# Nanobody binder against a Fic/DOC family protein

## The target and the two chains

The target is a Fic/DOC family protein from the Terrabacteria group, and the chain used here may be only one domain of it. Fic proteins are best known for transferring AMP onto other proteins. The binder is a nanobody (VHH). Everything below about poses, contacts and binding is what a structure prediction model expects, not a measurement, and real binding may differ.

Target sequence: MPENVTTDMARLIKKYHSLPLISFEDILDFHVQFERIHPFQDGNGRVGRLIMFKECLKHNHVPFIISDDMKYFYYRGLSKWGDQNDFLLDTCLSAQDRFKNYLEYFRIEY

Starting binder sequence: QVQLQESGGGLVQAGGSLRLSCAASGNTFSIKEMGWYRQAPGKERELVASIGYFGAKEYADSVKGRFTISRDNAKNTVYLQMNSLKPEDTAVYYCAARKLSSDYDGDYDDDDFDYWGQGTQVTVSS

The two are predicted to dock like this:
């Protein structure tokens, strides 16, 4: 229902902005809630991941990208969130570690 | 290719402890998840415990509270600490590893593991 989506998104954003410090896990929780609310007709996954990338930069976390080879682990993590949060956390930390390695590689190559 | 080498199996009295180790060698960049399976004679192979690169863990109900999985990423080694062992824990224990994969079918079955060790026998006497 469109009105339910708008209300749910407003509540999610208000809750997120009320936090005194945004942890990596807070960013993941926001992402999962965003995907569950499903506010757009299309592109929710891509929009949600772009927001997650931006929120990492804003709150001093190294960002990360979920590549095709991580899709199994990523979707398992999304589905288990609430019951066992460490699956998604593990996947996103693995992606972050890959991103850190790319940053090191490009600084060394030349 | 990845090779998995188990160690630490053996014979132990009920109530005792063993620690299994599994060292991974070869192209380990692709390994995301490692774990332990066991198979008793005449029974199907079953998951005992699994662990992700950053410590996400899963245990079979039959071993929760008694077994602890851990990993040392620097050594590419996974450990299974087995306490309060029972005769029902007698089995061949296999190390297994799962690579990163884009082949998602919505099934989290333990048959998705890509690499398997040779197995180590654990025997718990009464």

Numbering is sequential along each chain as shown, not an antibody scheme.

## The site

The site is mostly helical. One target stretch, D68 to R76, carries acidic residues, an exposed aromatic group (Y72, F73, Y75) and the basic R76. A second, D86 to R98, offers F87, D90, L93 and S94, with K80 and Q84 nearby.

In the starting design, binder CDR2 lies along the second stretch: F54 packs on target D90, L93 and S94, and backbone hydrogen bonds from several loop residues reach D90. Binder CDR1 places E33 in a salt bridge with target R76. Binder CDR3 covers the first stretch, with R98, L100, Y104 and Y108 around the aromatic group.

## CDR3, position 100

The first mutant carries L100Y. In the starting design, binder L100 packs on target D69 and F73. Assuming the binder acquires L100Y, the complex is predicted to be more stable, and this mutant becomes the working design. Y100 keeps both contacts and adds target M70, while binder E33 now also packs on F73. The larger aromatic side chain probably covers more of this surface.

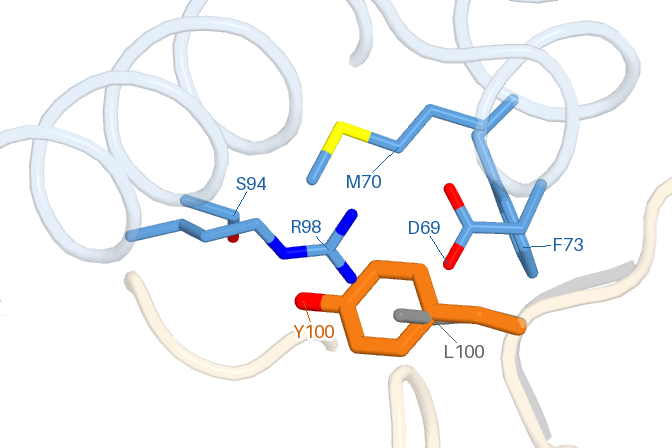
Close-up of L100Y, with the old side chain in gray, the new one in orange and target residues, including D69, M70 and F73, in blue. Throughout, dashed lines are the polar contacts of just the one model drawn; some don't hold up in repeat predictions, and the text doesn't count them.

## CDR2 and CDR1 around D90

The next mutant tests F54S in CDR2, where binder F54 packs on target D90, L93, S94 and D97. It would seem that F54S leaves predicted affinity for the target far lower, so the working design stays as it was. The model finds no trustworthy placement, and new contacts can't be read. Serine is small and polar, and probably can't replace the broad aromatic surface of phenylalanine.

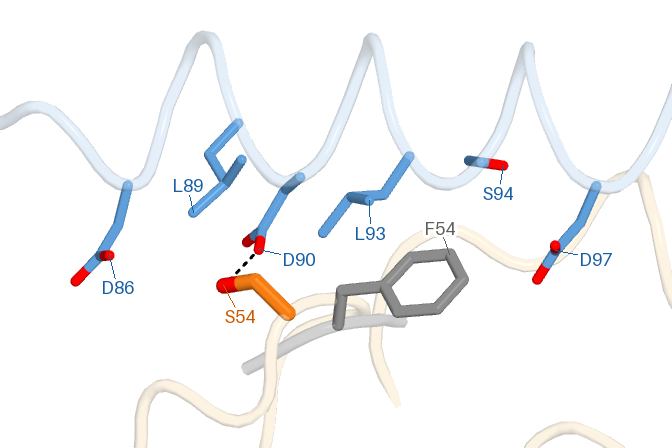
Close-up of F54S beside target D90, L93, S94 and D97.

In CDR1, the K32I mutant replaces a lysine that packs on target F73 and forms a salt bridge with D90, though it also sits near the like-charged R76. Predicted binding verdict, K32I in the binder: much worsened. The swap is dropped. Again no reliable pose emerges; losing the positive charge that pairs with D90 is a likely contributor.

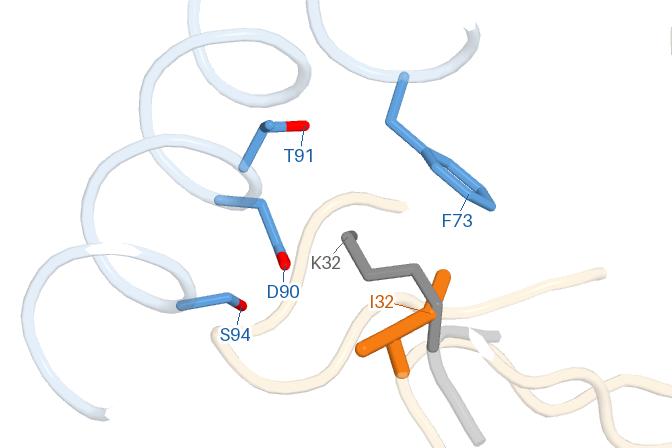
Close-up of K32I near target F73, D90, T91 and S94.

## CDR3, positions 100 and 113

Two swaps come together here, Y100F/F113W. Binder Y100 packs on target D69, M70 and F73, while F113 has no steady target contact. If the binder takes on Y100F/F113W, its engagement with the target will likely be enhanced, and the pair enters the working design. F100 keeps its three partners and adds S94; W113 still touches nothing steadily. Some contacts of binder Y108 are lost. A less polar ring may suit M70 and F73 better, but the two swaps aren't separated.

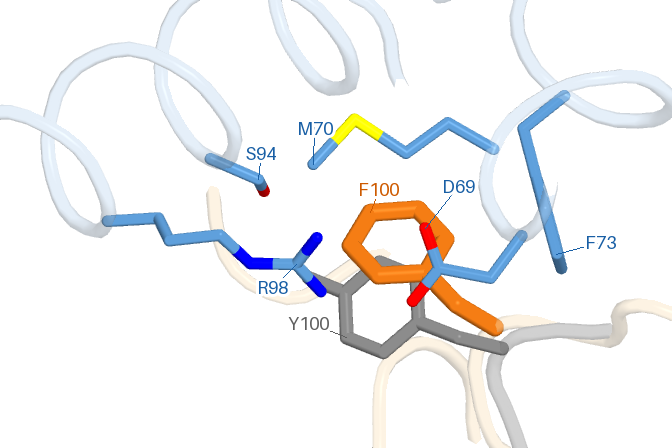
Close-up of Y100F near target D69, M70, F73 and S94.

## The CDR2 loop

The G52A/E58Y mutant changes two residues that each make only slight contact, G52 with target D90 and E58 with target F87. G52A/E58Y in the binder: likely a much poorer binder than the working design, which is kept. The predicted pose shifts. In it, A52 packs on F73, and Y58 packs on F73, F87 and D90 and hydrogen-bonds to T91. These added contacts don't explain the drop, and neither swap can be singled out.

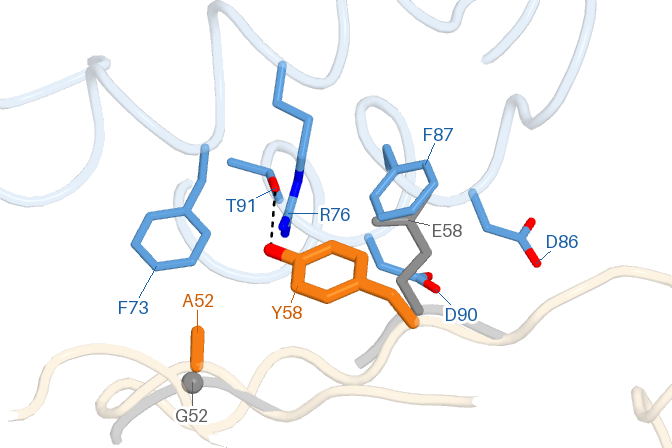
Close-up of G52A/E58Y, the old binder laid onto the new pose, with target F73, F87, D90 and T91.

The F54R mutant returns to the phenylalanine that packs on target D90, L93 and S94. Assuming the binder acquires F54R, the complex is predicted to be less stable, and the swap isn't carried forward. R54 gains a salt bridge with D90 and still packs on D90 and L93, but the contact with S94 goes, as do the backbone hydrogen bonds from binder G55 and A56 to D90. The new charge pairing probably doesn't make up for the lost aromatic surface.

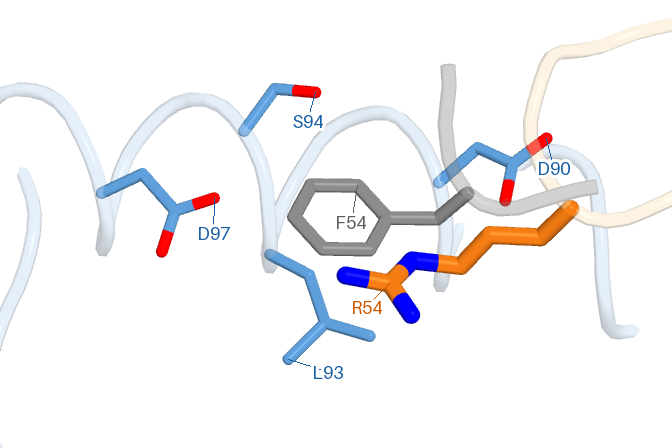
Close-up of F54R near target D90, L93, S94 and D97.

One residue along, the G55L mutant alters a glycine whose backbone hydrogen-bonds to target D90. It would seem that G55L leaves predicted affinity for the target lower; the working design is unchanged. The bond to D90 survives, but the one from the backbone of binder K57 to target Q84 disappears. Leucine's added bulk gains no contact of its own and may disturb the loop.

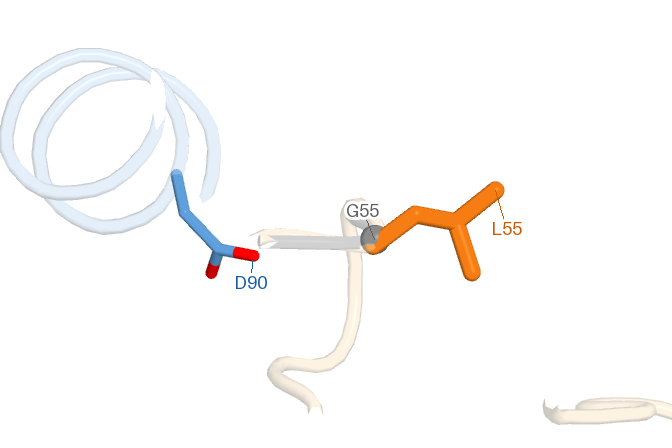
Close-up of G55L beside target D90.

## CDR1 position 33 and the CDR3 flank

The E33N/D110E mutant pairs a change in CDR1 with one in CDR3. Binder E33 packs on target F73 and holds a salt bridge with R76; binder D110 only grazes Y72. Predicted binding verdict, E33N/D110E in the binder: much worsened. Both swaps are set aside. No dependable pose remains. Neutral asparagine can't form the salt bridge with R76, which may matter most, though the pair isn't separated.

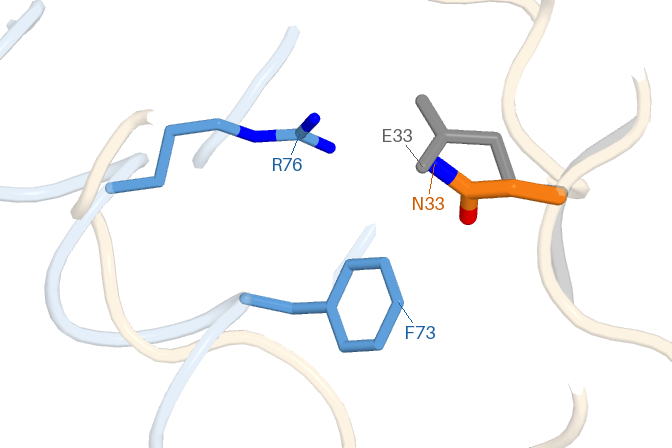
Close-up of E33N, the variant laid onto the earlier design's pose, with target F73 and R76.

The S102E mutant sits in CDR3, where binder S102 lightly touches target D68 and D69. If the binder takes on S102E, its engagement with the target will likely be preserved, with no gain that would replace the working design. E102 brings a negative charge near D69, which should be mildly unfavorable, while the backbone of binder Y53 gains a hydrogen bond to D90. The two may roughly cancel.

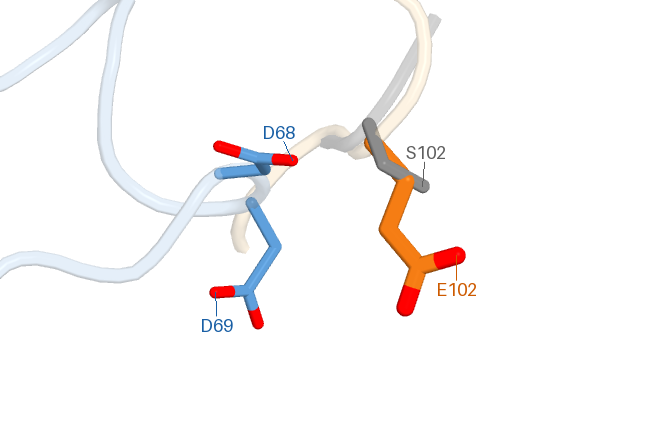
Close-up of S102E beside target D68 and D69.

## CDR2 and CDR1 together

The Y53R/A56Y mutant changes two CDR2 positions. Binder Y53 makes slight contact with target D90; A56 packs on D86, F87 and D90, and its backbone hydrogen-bonds to D90. Y53R/A56Y in the binder: likely a much poorer binder than the working design, which stands. R53 gains a salt bridge with D97 and a backbone hydrogen bond to D90. Y56 keeps its packing but loses its backbone bond, and binder E33 no longer packs on F73. Those losses may outweigh the new charge pair, but the swaps can't be told apart.

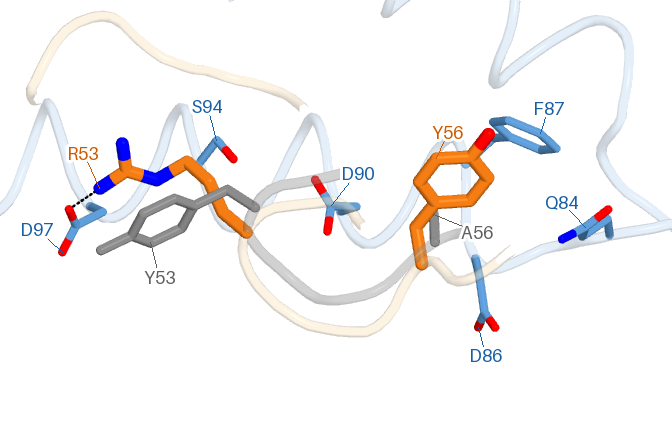
Close-up of Y53R/A56Y near target D86, F87, D90 and D97.

The K32M/F54R mutant spans CDR1 and CDR2. In the working design, binder K32 packs on target S94, and F54 packs on D90, L93 and S94. Assuming the binder acquires K32M/F54R, the complex is predicted to be far less stable, and neither swap is kept. No credible pose is left to read. The mutant loses both the lysine charge and the phenylalanine ring, and their shares are unknown.

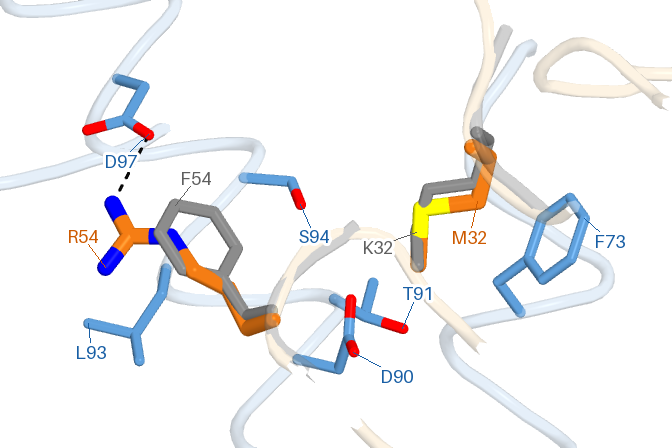
Close-up of K32M/F54R near target F73, D90, L93 and S94.

Next comes G52N, at a glycine that makes only slight contact with target D90. It would seem that G52N leaves predicted affinity for the target far lower, and the working design keeps its glycine. The model can't place this mutant with confidence, so the contacts don't explain the size of the drop.

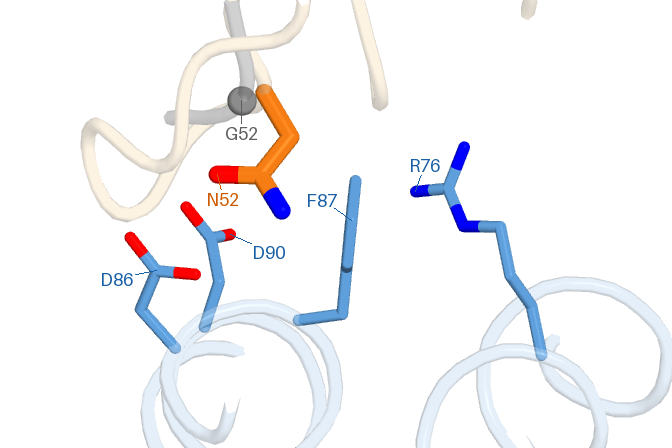
Close-up of G52N, the variant laid onto the earlier design's pose, with target F87 and D90.

The F54L mutant trades the ring that packs on target D90, L93 and S94 for a smaller hydrophobic side chain. Predicted binding verdict, F54L in the binder: much worsened. The phenylalanine stays. No firm pose is found. Leucine is hydrophobic but not aromatic, so greasiness alone probably isn't enough here.

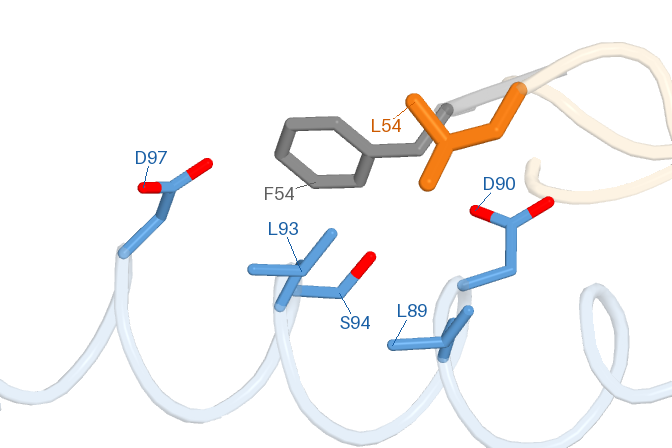
Close-up of F54L near target L89, D90, L93 and S94.

## CDR3 around the aromatic group

The S102R mutant puts a positive charge where binder S102 lightly touches target D68 and D69. If the binder takes on S102R, its engagement with the target will likely be preserved; the working design doesn't change. R102 makes only faint contact with D69 and forms no salt bridge, so its charge probably adds little.

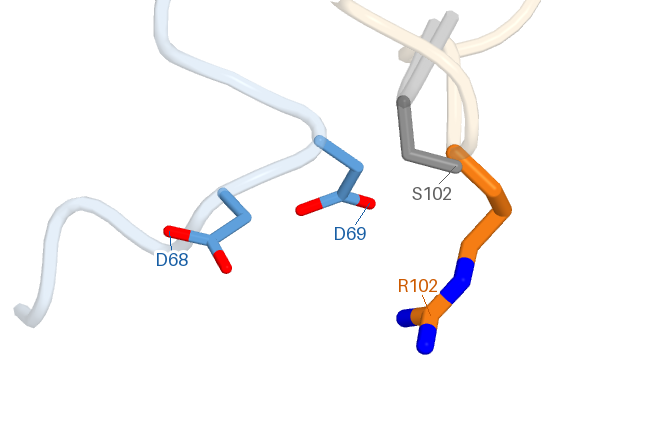
Close-up of S102R beside target D68 and D69.

The R98I/F100L mutant changes two CDR3 residues. Binder R98 packs on target F73 despite sitting near the like-charged target R76, and binder F100 packs on D69, M70, F73 and S94. R98I/F100L in the binder: likely a much poorer binder than the working design, which is retained. No reliable pose is available. Leucine offers less surface than phenylalanine, a probable part of the loss, but the share due to R98I is unknown.

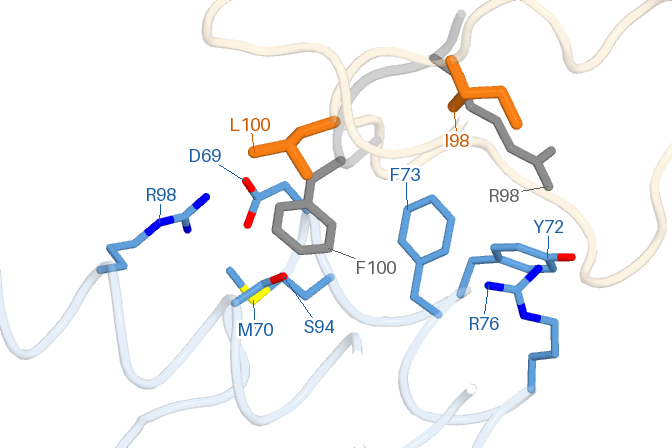
Close-up of R98I/F100L near target D69, M70, F73 and R76.

At the CDR3 flank, the D110T mutant replaces an aspartate that only grazes target Y72. Assuming the binder acquires D110T, the complex is predicted to be as stable as before, and the swap isn't adopted. T110 has no steady target contact, while the backbone of binder Y53 gains a hydrogen bond to D90. The original contact was probably too slight to matter much.

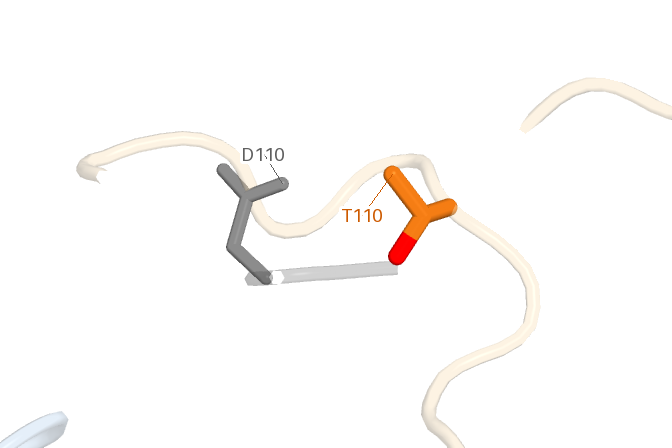
Close-up of D110T, the old binder laid onto the new pose, with no target residue close enough to be drawn.

## CDR2, position 52

The G52L mutant revisits the glycine that lightly touches target D90. It would seem that G52L leaves predicted affinity for the target higher, and leucine joins the working design. L52 packs on F87 and D90, and binder E58 gains a salt bridge with K80. Leucine's hydrophobic side chain probably suits F87, which glycine can't cover.

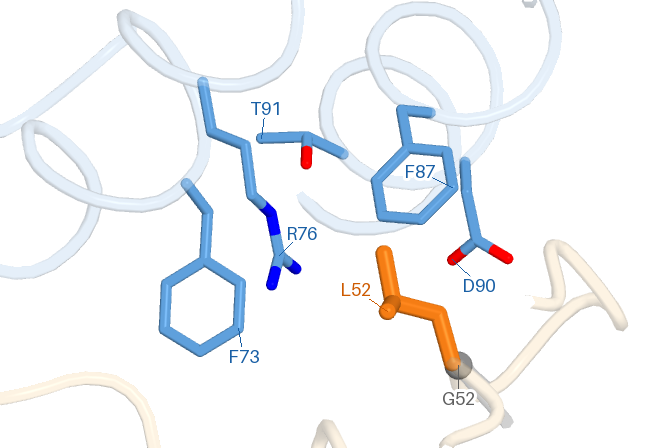
Close-up of G52L near target F87, D90 and T91.

## The overall best design

The G52L mutant is the overall best. It differs from the starting design by G52L/L100F/F113W and is predicted to be a far better binder, with moderate confidence in its interface.

Final binder sequence: QVQLQESGGGLVQAGGSLRLSCAASGNTFSIKEMGWYRQAPGKERELVASILYFGAKEYADSVKGRFTISRDNAKNTVYLQMNSLKPEDTAVYYCAARKFSSDYDGDYDDDDWDYWGQGTQVTVSS

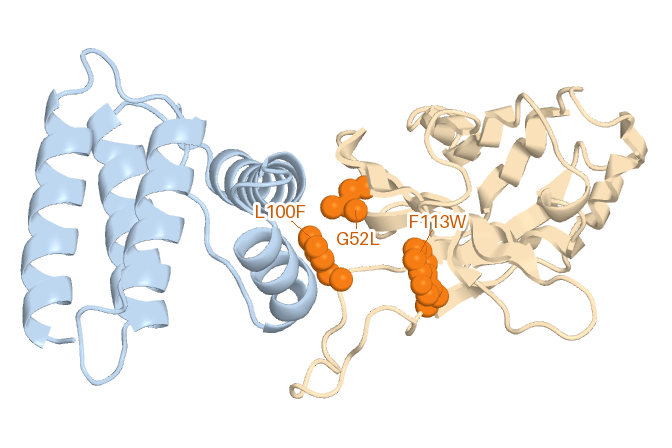
The whole final complex, target in pale blue and binder in pale orange, with the side chains that differ from the start as orange spheres.

## What this target wants from a binder

The predictions favor a large aromatic side chain at binder position 54, against target D90, L93 and S94: serine, leucine and arginine all fare worse alone. At position 100, they favor an aromatic over leucine, against D69, M70 and F73. Phenylalanine sits in the best design, but its edge over tyrosine came alongside F113W.

Position 52 is best filled by leucine, which reaches F87. Asparagine there is strongly disfavored, and alanine was tried only together with E58Y. Glycine is preferred to leucine at 55, where the backbone bonds to D90.

Charge matters too. Lysine at 32 is worth keeping near D90, since isoleucine fares far worse. Glutamate at 33, paired with R76, looks valuable, though it was changed only alongside D110E. Keeping R98 is prudent for a similar reason: its only replacement came with F100L.

Positions 102 and 110 look tolerant of the single swaps tried, so they offer room for change but little expected gain. The main thing to avoid is giving up aromatic or hydrophobic cover for a new salt bridge: F54R gains one with D90 and is still predicted to bind less well.